The target was a MoaD family protein from Heimdallarchaeum: MSSSLPSVTVLFYSKIKQLVGKKKIDLNSDSIEDLLQKLFTLFGRSLFDELMLDEGVIKPQWRIVVNGRNINLLSGLSTKLKGGDLIAIVPAIAGG

The starting binder was a nanobody, numbered here sequentially along its chain: EVQLQESGGGLVQAGGSLRLSCAASGSTSNIFSMGWYRQAPGKQREVVAVIFSDGLIVYVDSVKGRFTISRDNAKNTVYLQMNSLKPEDTAVYYCNVVLRGGGYYEEWGKGTLVTVSS

In silico complex, binder last:
Amino acid sequence: MSSSLPSVTVLFYSKIKQLVGKKKIDLNSDSIEDLLQKLFTLFGRSLFDELMLDEGVIKPQWRIVVNGRNINLLSGLSTKLKGGDLIAIVPAIAGG
Amino acid sequence: EVQLQESGGGLVQAGGSLRLSCAASGSTSNIFSMGWYRQAPGKQREVVAVIFSDGLIVYVDSVKGRFTISRDNAKNTVYLQMNSLKPEDTAVYYCNVVLRGGGYYEEWGKGTLVTVSS
Repeated sequence: MSSSLPSVTVLFYSKIKQLVGKKKIDLNSDSIEDLLQKLFTLFGRSLFDELMLDEGVIKPQWRIVVNGRNINLLSGLSTKLKGGDLIAIVPAIAGG
Repeated sequence: EVQLQESGGGLVQAGGSLRLSCAASGSTSNIFSMGWYRQAPGKQREVVAVIFSDGLIVYVDSVKGRFTISRDNAKNTVYLQMNSLKPEDTAVYYCNVVLRGGGYYEEWGKGTLVTVSS
């Protein structure tokens, strides 16, 4: 059984890649909020704790980027996704 | 709240089949996903198969082609058909639901033991 939602690719970096155990995953999802919930389902509490400060708030050490644009410049967690979208979960730029 | 009851575990020879069932009861209208996880002795609990409310199904690589997850929405019941069982499939199998919401809310069943003898 397949989903009717668009197929997207998620890329993982740094500590998130280590927790997930892979560089990327393909999933069906139509929003960042839906996508994150699926990732937490698949990879568990440790991923939620690393990425989220609390409900609906991404920790400041992480950024979520859709096709090169930070979701903070889009609609945040409500950002809609289309087939072929590339979502990266990356560390915020650090001075060291 | 959602309550989960697993059934269908047991002892089976390698190459055999089992079908696990998990019935969800209670406040089931906000279920985001239902799935099966397993924990072998001395190992961390791992995802086996998950079915999301939008129809997406995900399997761990080691069970693809051998296990099939399905859901009966009328009964709020998820099934795991396990074919071509191997001794490394031996584990306690747990039913899991994830609920829609702003947080990370999940409920677990008590687990059902699957033992695959060589």

All structures and binding effects below were computed, not measured.

## F32T and D54L

Making F32T and D54L in the binder brought a large predicted regression from the starting design, which remained the incumbent. F32 had rested against target Q37 and K38, while D54 had hydrogen-bonded to target S3, touched L5 and formed a salt bridge with K38. The variant could not be placed reliably, but removing both a ring and a negative charge beside that lysine was a plausible cause.

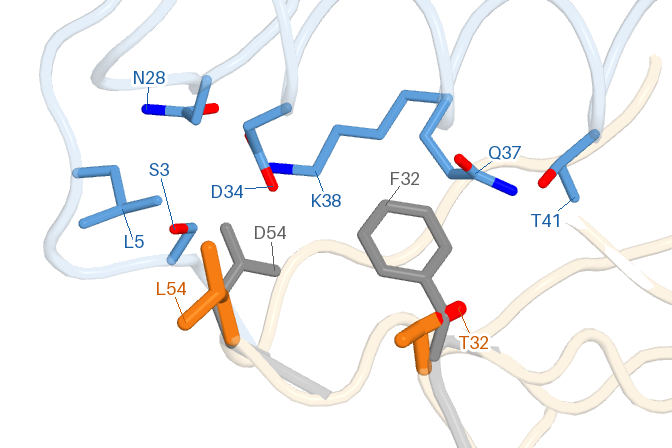
F32T and D54L on the earlier design's pose, with old side chains gray, new ones orange, and target residues including S3, Q37 and K38 blue. These views use one predicted model apiece and draw its polar contacts as dashes; a bond that most other predictions lack is treated as absent in the text.

## L99Q and Y104W

The variant with L99Q and Y104W, both in CDR3, came out about level in predicted affinity and was not kept. Y104 had lain against target F40, G44, R45 and F48, hydrogen-bonding to the F40 backbone. Tryptophan met target Q37 instead, Q99 found no lasting partner, and binder V50 and V98 left target T41. The contacts did not explain why this cost so little.

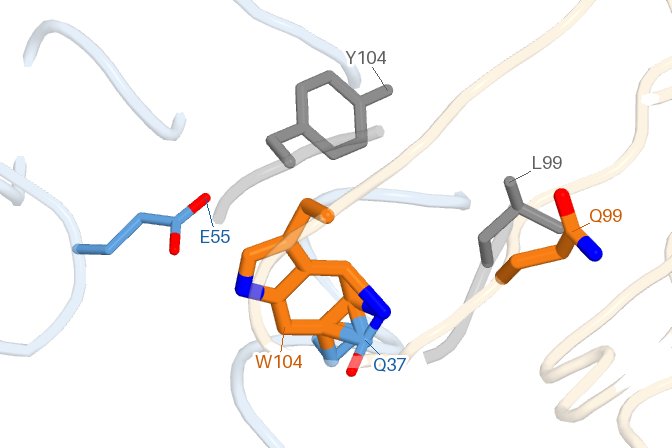
L99Q and Y104W near target Q37 and E55, with the old binder laid onto the new pose.

## I51L, L56D and Y104E

Together, I51L, L56D and Y104E were computed to be strongly unfavorable for binding. Position 51 made no stable contact either way, and D56 gained hydrogen bonds to target N28 and a salt bridge with K38. E104, however, kept none of the tyrosine's contacts, and binder V50 and V98 again left target T41. Those losses probably outweighed the polar gains.

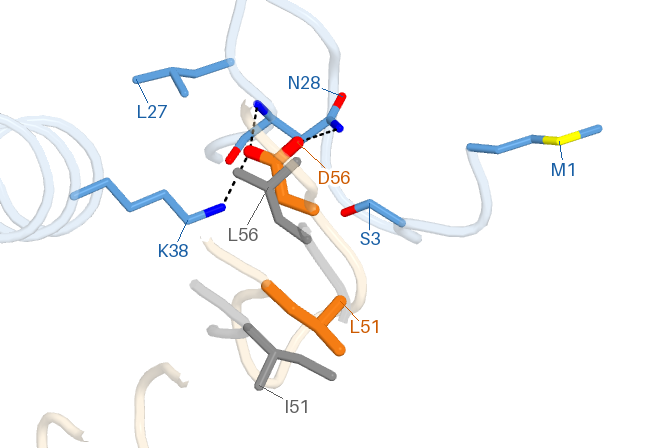
L56D and I51L with target L27, N28 and K38.

## G55A and L56V

Introducing G55A and L56V into CDR2 lowered the modelled affinity. Valine still reached target N28 and K38, but alanine lost the glycine's glancing contact with target S2 and S3, and binder V50 slipped off target T41. The loop may have needed glycine's backbone freedom, though neither change was tested alone.

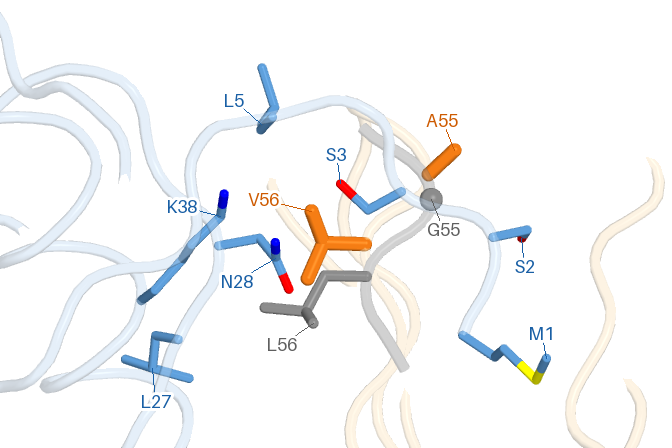
G55A and L56V with target S2, S3, N28 and K38.

## F32L and Y105L

The complex bearing F32L and Y105L was predicted to be much looser than the incumbent's. In CDR1, L32 kept the phenylalanine's contact with target Q37 but not with K38, while position 105 had no steady partner before or after. That pointed tentatively to the missing ring at 32, a loss that a new backbone hydrogen bond from binder G102 to target E55 did not offset.

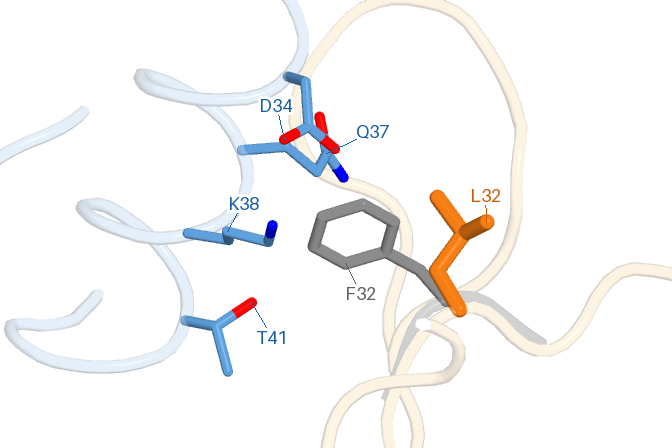
F32L with target D34, Q37, K38 and T41.

## V98A and Y104K

V98A with Y104K made a better predicted binder, which became the incumbent. A98 only grazed target T41, where valine had packed, and K104 abandoned the patch around target F40 to lie against E55. Binder D54 also no longer sat close to the like-charged target D34. Better electrostatics may have helped, but the contacts explained the gain only partly.

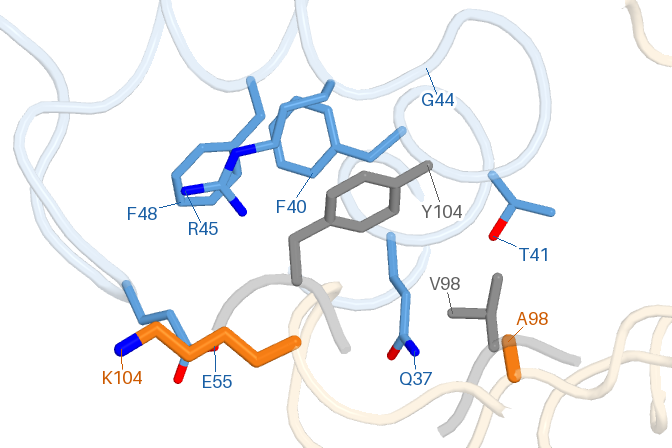
V98A and Y104K with target F40, T41, F48 and E55.

## F32L, V50G and F52Q

Combining F32L, V50G and F52Q produced a steep computed regression from the new incumbent. F32 had covered target D34, Q37 and K38; V50 had met target L42; and F52 had spanned target K38, T41 and L42. No trustworthy arrangement emerged for the variant, perhaps because so much nonpolar cover had been stripped from this helix.

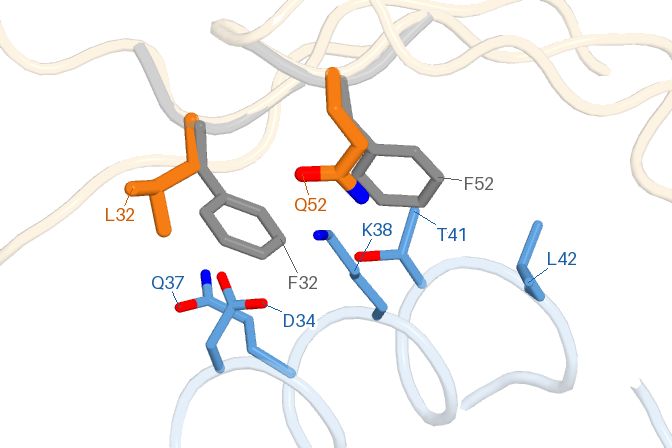
F52Q and F32L on the earlier design's pose, beside target Q37, K38, T41 and L42.

## L56Q and K104F

The variant with L56Q and K104F gained predicted affinity and took over as incumbent, carrying A98 along. Q56 kept leucine's packing against target L27 and N28 and added hydrogen bonds to N28 and K38, which a hydrocarbon side chain cannot make. F104 put a ring back among target F40, T41, G44, R45 and F48, with a backbone hydrogen bond to R45. Either change, or both, could have supplied the gain.

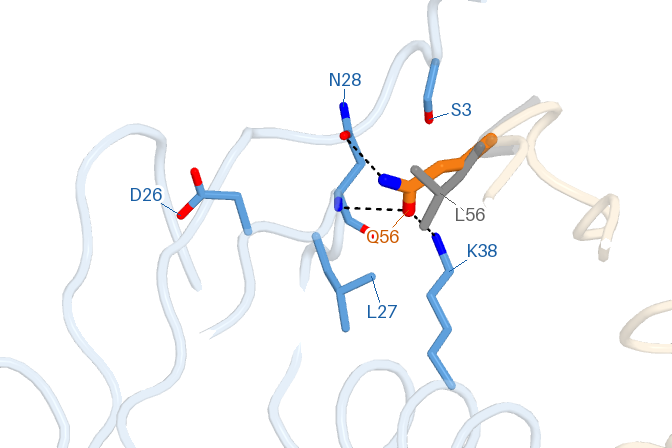
L56Q with target L27, N28 and K38.

## I57Y and F104A

The modelled effect of I57Y and F104A on binding was unfavorable. Tyrosine merely brushed target M1, against which isoleucine had packed. Alanine was too short to cover target F40 and F48 and only skimmed R45 and E55, which looked like the greater sacrifice.

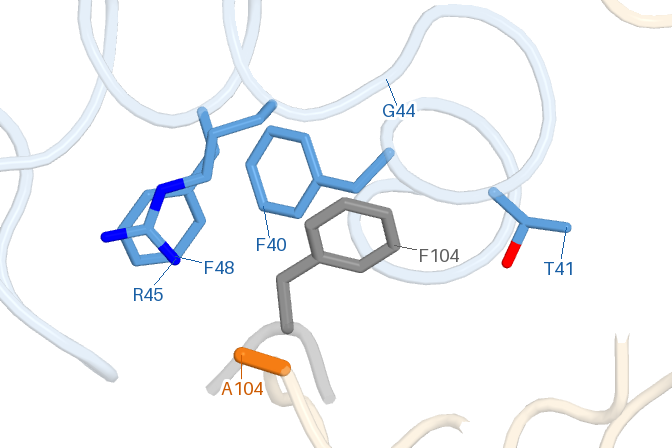
F104A with target F40, R45 and F48.

## F52Y, G103E and F104E

Introducing F52Y, G103E and F104E sharply lowered the expected affinity. Y52 preserved the old ring's contacts and added a hydrogen bond to the backbone of target K38. But E103 lost glycine's backbone hydrogen bond to target E55, and E104 held nothing steadily. Acidic side chains probably suited neither that glutamate nor the aromatic patch nearby.

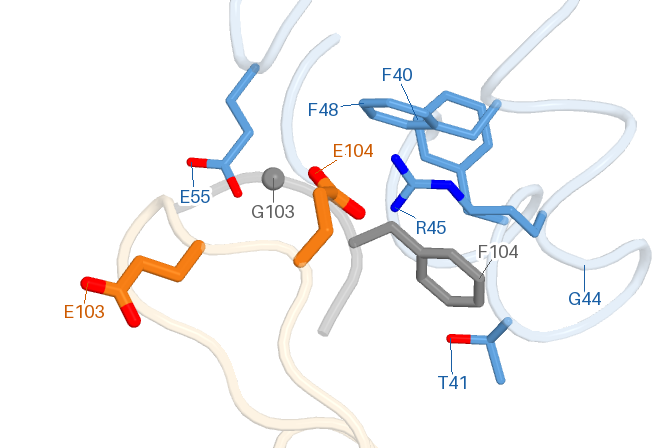
G103E and F104E with target F40, R45, F48 and E55.

## F32V, F52W and I57S

With F32V, F52W and I57S, the modelled complex was far looser than the incumbent's. W52 kept its position's packing and hydrogen-bonded to target Q37, but V32 no longer reached target D34 or K38, and S57 hardly met target M1. Hydrogen bonds from binder Q56 to target K38 and from the binder L99 backbone to target Q37 also vanished. Shrinking residue 32 was again one suspect.

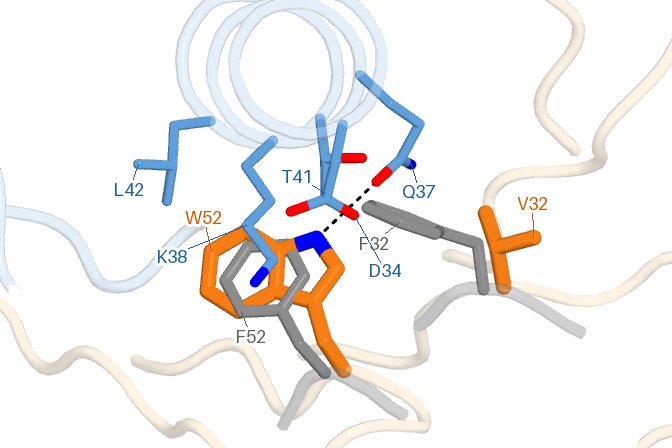
F52W and F32V with target D34, Q37, K38 and L42.

## G102R and Y105P

G102R and Y105P left the binder's predicted affinity roughly on par, so the incumbent stayed. Both original residues had only grazed target E55; arginine remained peripheral and proline made no lasting contact. Binder D54 gained a backbone hydrogen bond with target S4, while binder F104 picked up target Q37 but lost T41, G44 and its bond to R45. These shifts may have cancelled out.

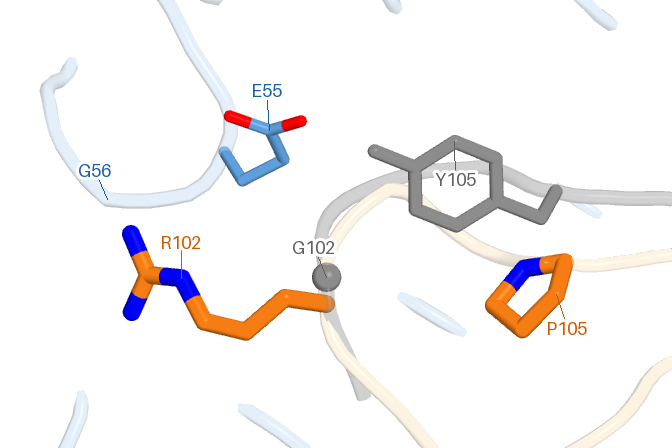
G102R and Y105P with target E55 and G56.

## D54S and G103D

D54S paired with G103D was a large step backward in predicted binding. Serine still touched target L5 but gave up the hydrogen bond to S3 and the salt bridge with K38. D103 formed a salt bridge and a backbone hydrogen bond with target R45, replacing glycine's bond to E55, and binder F32 and F104 each lost some packing. One salt bridge apparently could not make up for these losses.

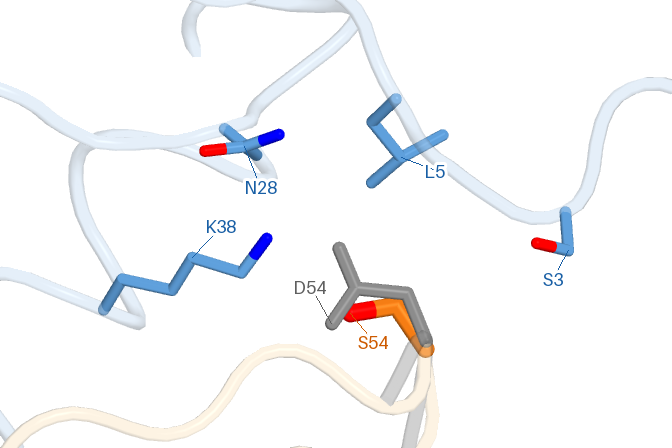
D54S with target S3, L5, N28 and K38.

## Q56E, G103F and Y105R

The variant carrying Q56E, G103F and Y105R showed a predicted affinity gain and became the incumbent. E56 turned a hydrogen bond with target K38 into a salt bridge while still bonding to the N28 backbone. F103 retained the backbone bond to target E55 and spread its ring across L36, Q37, F40, F48 and E55.

Elsewhere, binder D54 gained a backbone bond with target S4, while binder F104 lost target T41 and its bond to R45. R105 had no steady partner, making the other two changes the likelier contributors.

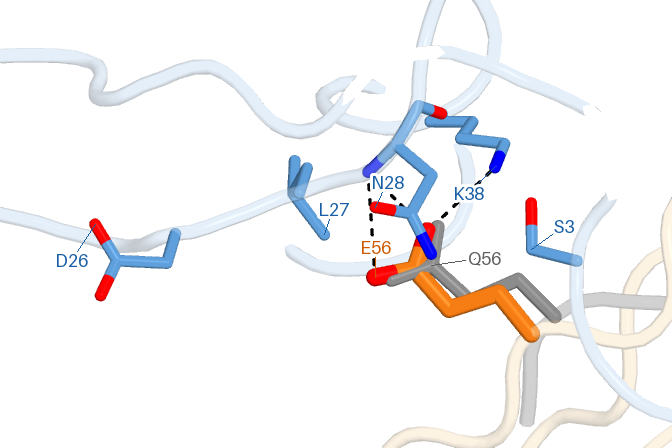
Q56E with target L27, N28 and K38.

## F52Q and F104W

F52Q and F104W were together predicted to be highly unfavorable for binding, and the variant could not be positioned with confidence. Glutamine removed the ring covering target K38, T41 and L42, while tryptophan enlarged the one against target F40 and F48. An earlier variant had tolerated W104, so suspicion fell more on F52Q, though the surrounding loop had since changed.

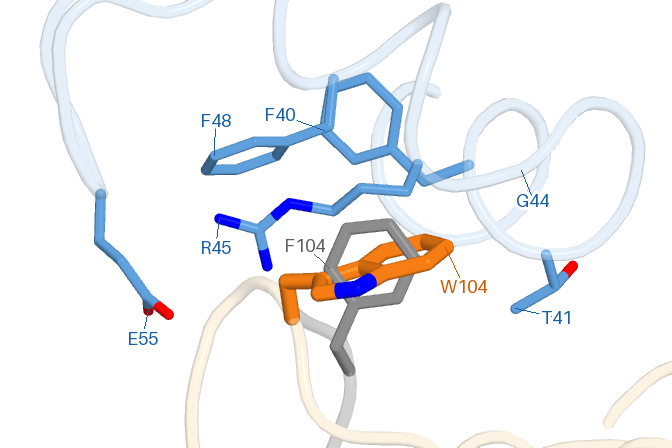
F104W with target F40, G44, R45 and F48.

## G55Y and E56T

Putting G55Y and E56T into the binder reduced its computed affinity. Y55 gained packing against target M1 and S2, but T56 lost the salt bridge with target K38 and the bond to the N28 backbone. It bonded to target S3 instead, while binder D54 lost its own S3 bond and sat near the acidic target D34. The poorer charge pairing plausibly outweighed the added packing.

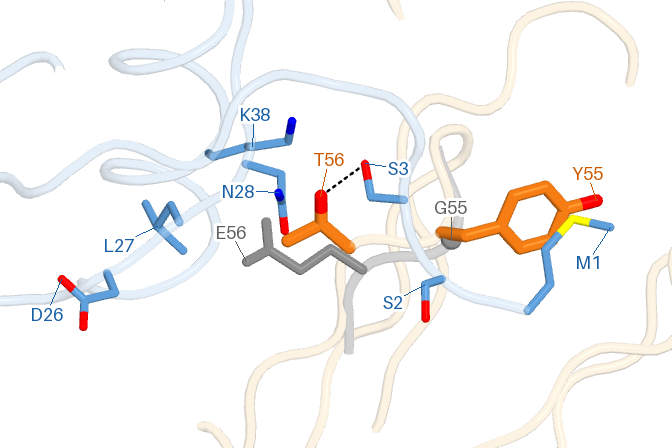
G55Y and E56T with target M1, S2, S3, N28 and K38.

## F52L and G55N

The complex formed with F52L and G55N was expected to be much looser than the incumbent's. Leucine reached target K38 but not T41 or L42, and asparagine lost glycine's light touch on the target's N-terminus. Binder F32 and V50 also shed contacts, as did the D54 backbone. Being nonpolar may not have been enough at 52 without a ring's breadth.

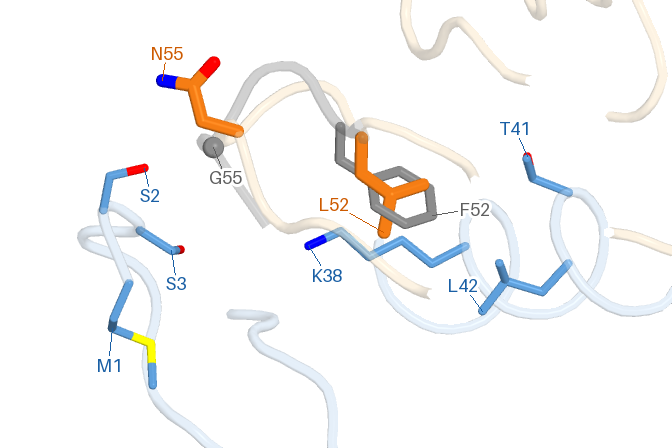
F52L and G55N with target S3, K38, T41 and L42.

## F103K and F104E

F103K with F104E made a far poorer predicted binder than the incumbent. Neither charged residue settled on the target, whereas both phenylalanines had pressed against target F40 and F48. Binder F32 also lost target D34, and binder D54 its backbone bond with target S4. Leaving the aromatic patch uncovered was the likely cost.

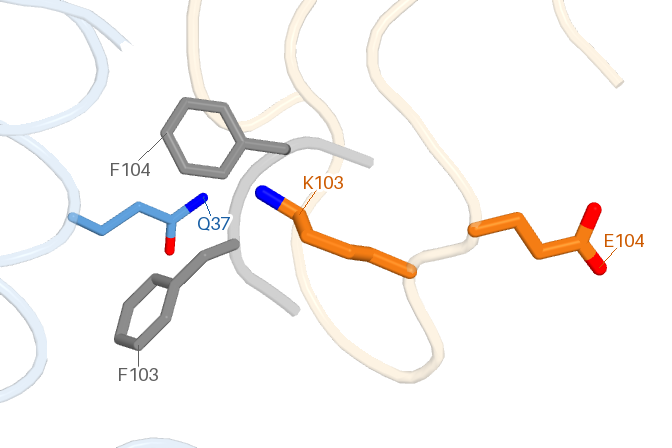
F103K and F104E near target Q37, with the old binder laid onto the new pose.

## The resulting design

The best design came from the Q56E, G103F and Y105R variant. Relative to the start it carried L56E, V98A, G103F, Y104F and Y105R, and it was predicted to bind far better, with a confidently modelled interface.

Its sequence was: EVQLQESGGGLVQAGGSLRLSCAASGSTSNIFSMGWYRQAPGKQREVVAVIFSDGEIVYVDSVKGRFTISRDNAKNTVYLQMNSLKPEDTAVYYCNVALRGGFFREEWGKGTLVTVSS

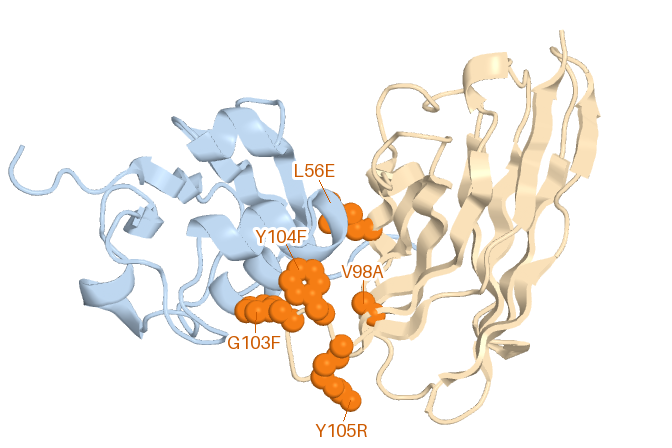
The whole final complex, with the target pale blue, the binder pale orange and side chains that differ from the start as orange spheres.

The predictions favored aromatic cover along the target's helical face: binder F32 over target D34, Q37 and K38; binder F52 over target K38, T41 and L42; and binder F103 and F104 around target F40 and F48. In support, binder V50 and V58 met target L42, binder Y37 hydrogen-bonded to the backbone of target T41, and the binder L99 backbone bonded to target Q37. They also favored acidic side chains at binder 54 and 56, both paired with target K38 and anchored by hydrogen bonds to S3, S4 and N28.

Because changes always came in groups, the warnings for single positions were inferences. The predictions disfavored variants that shrank binder F32, replaced F52 or G55, or removed the charge from D54 or E56. In CDR3, they disfavored those with a charged residue at 103, or glutamate or alanine at 104, although lysine at 104 was part of one gain.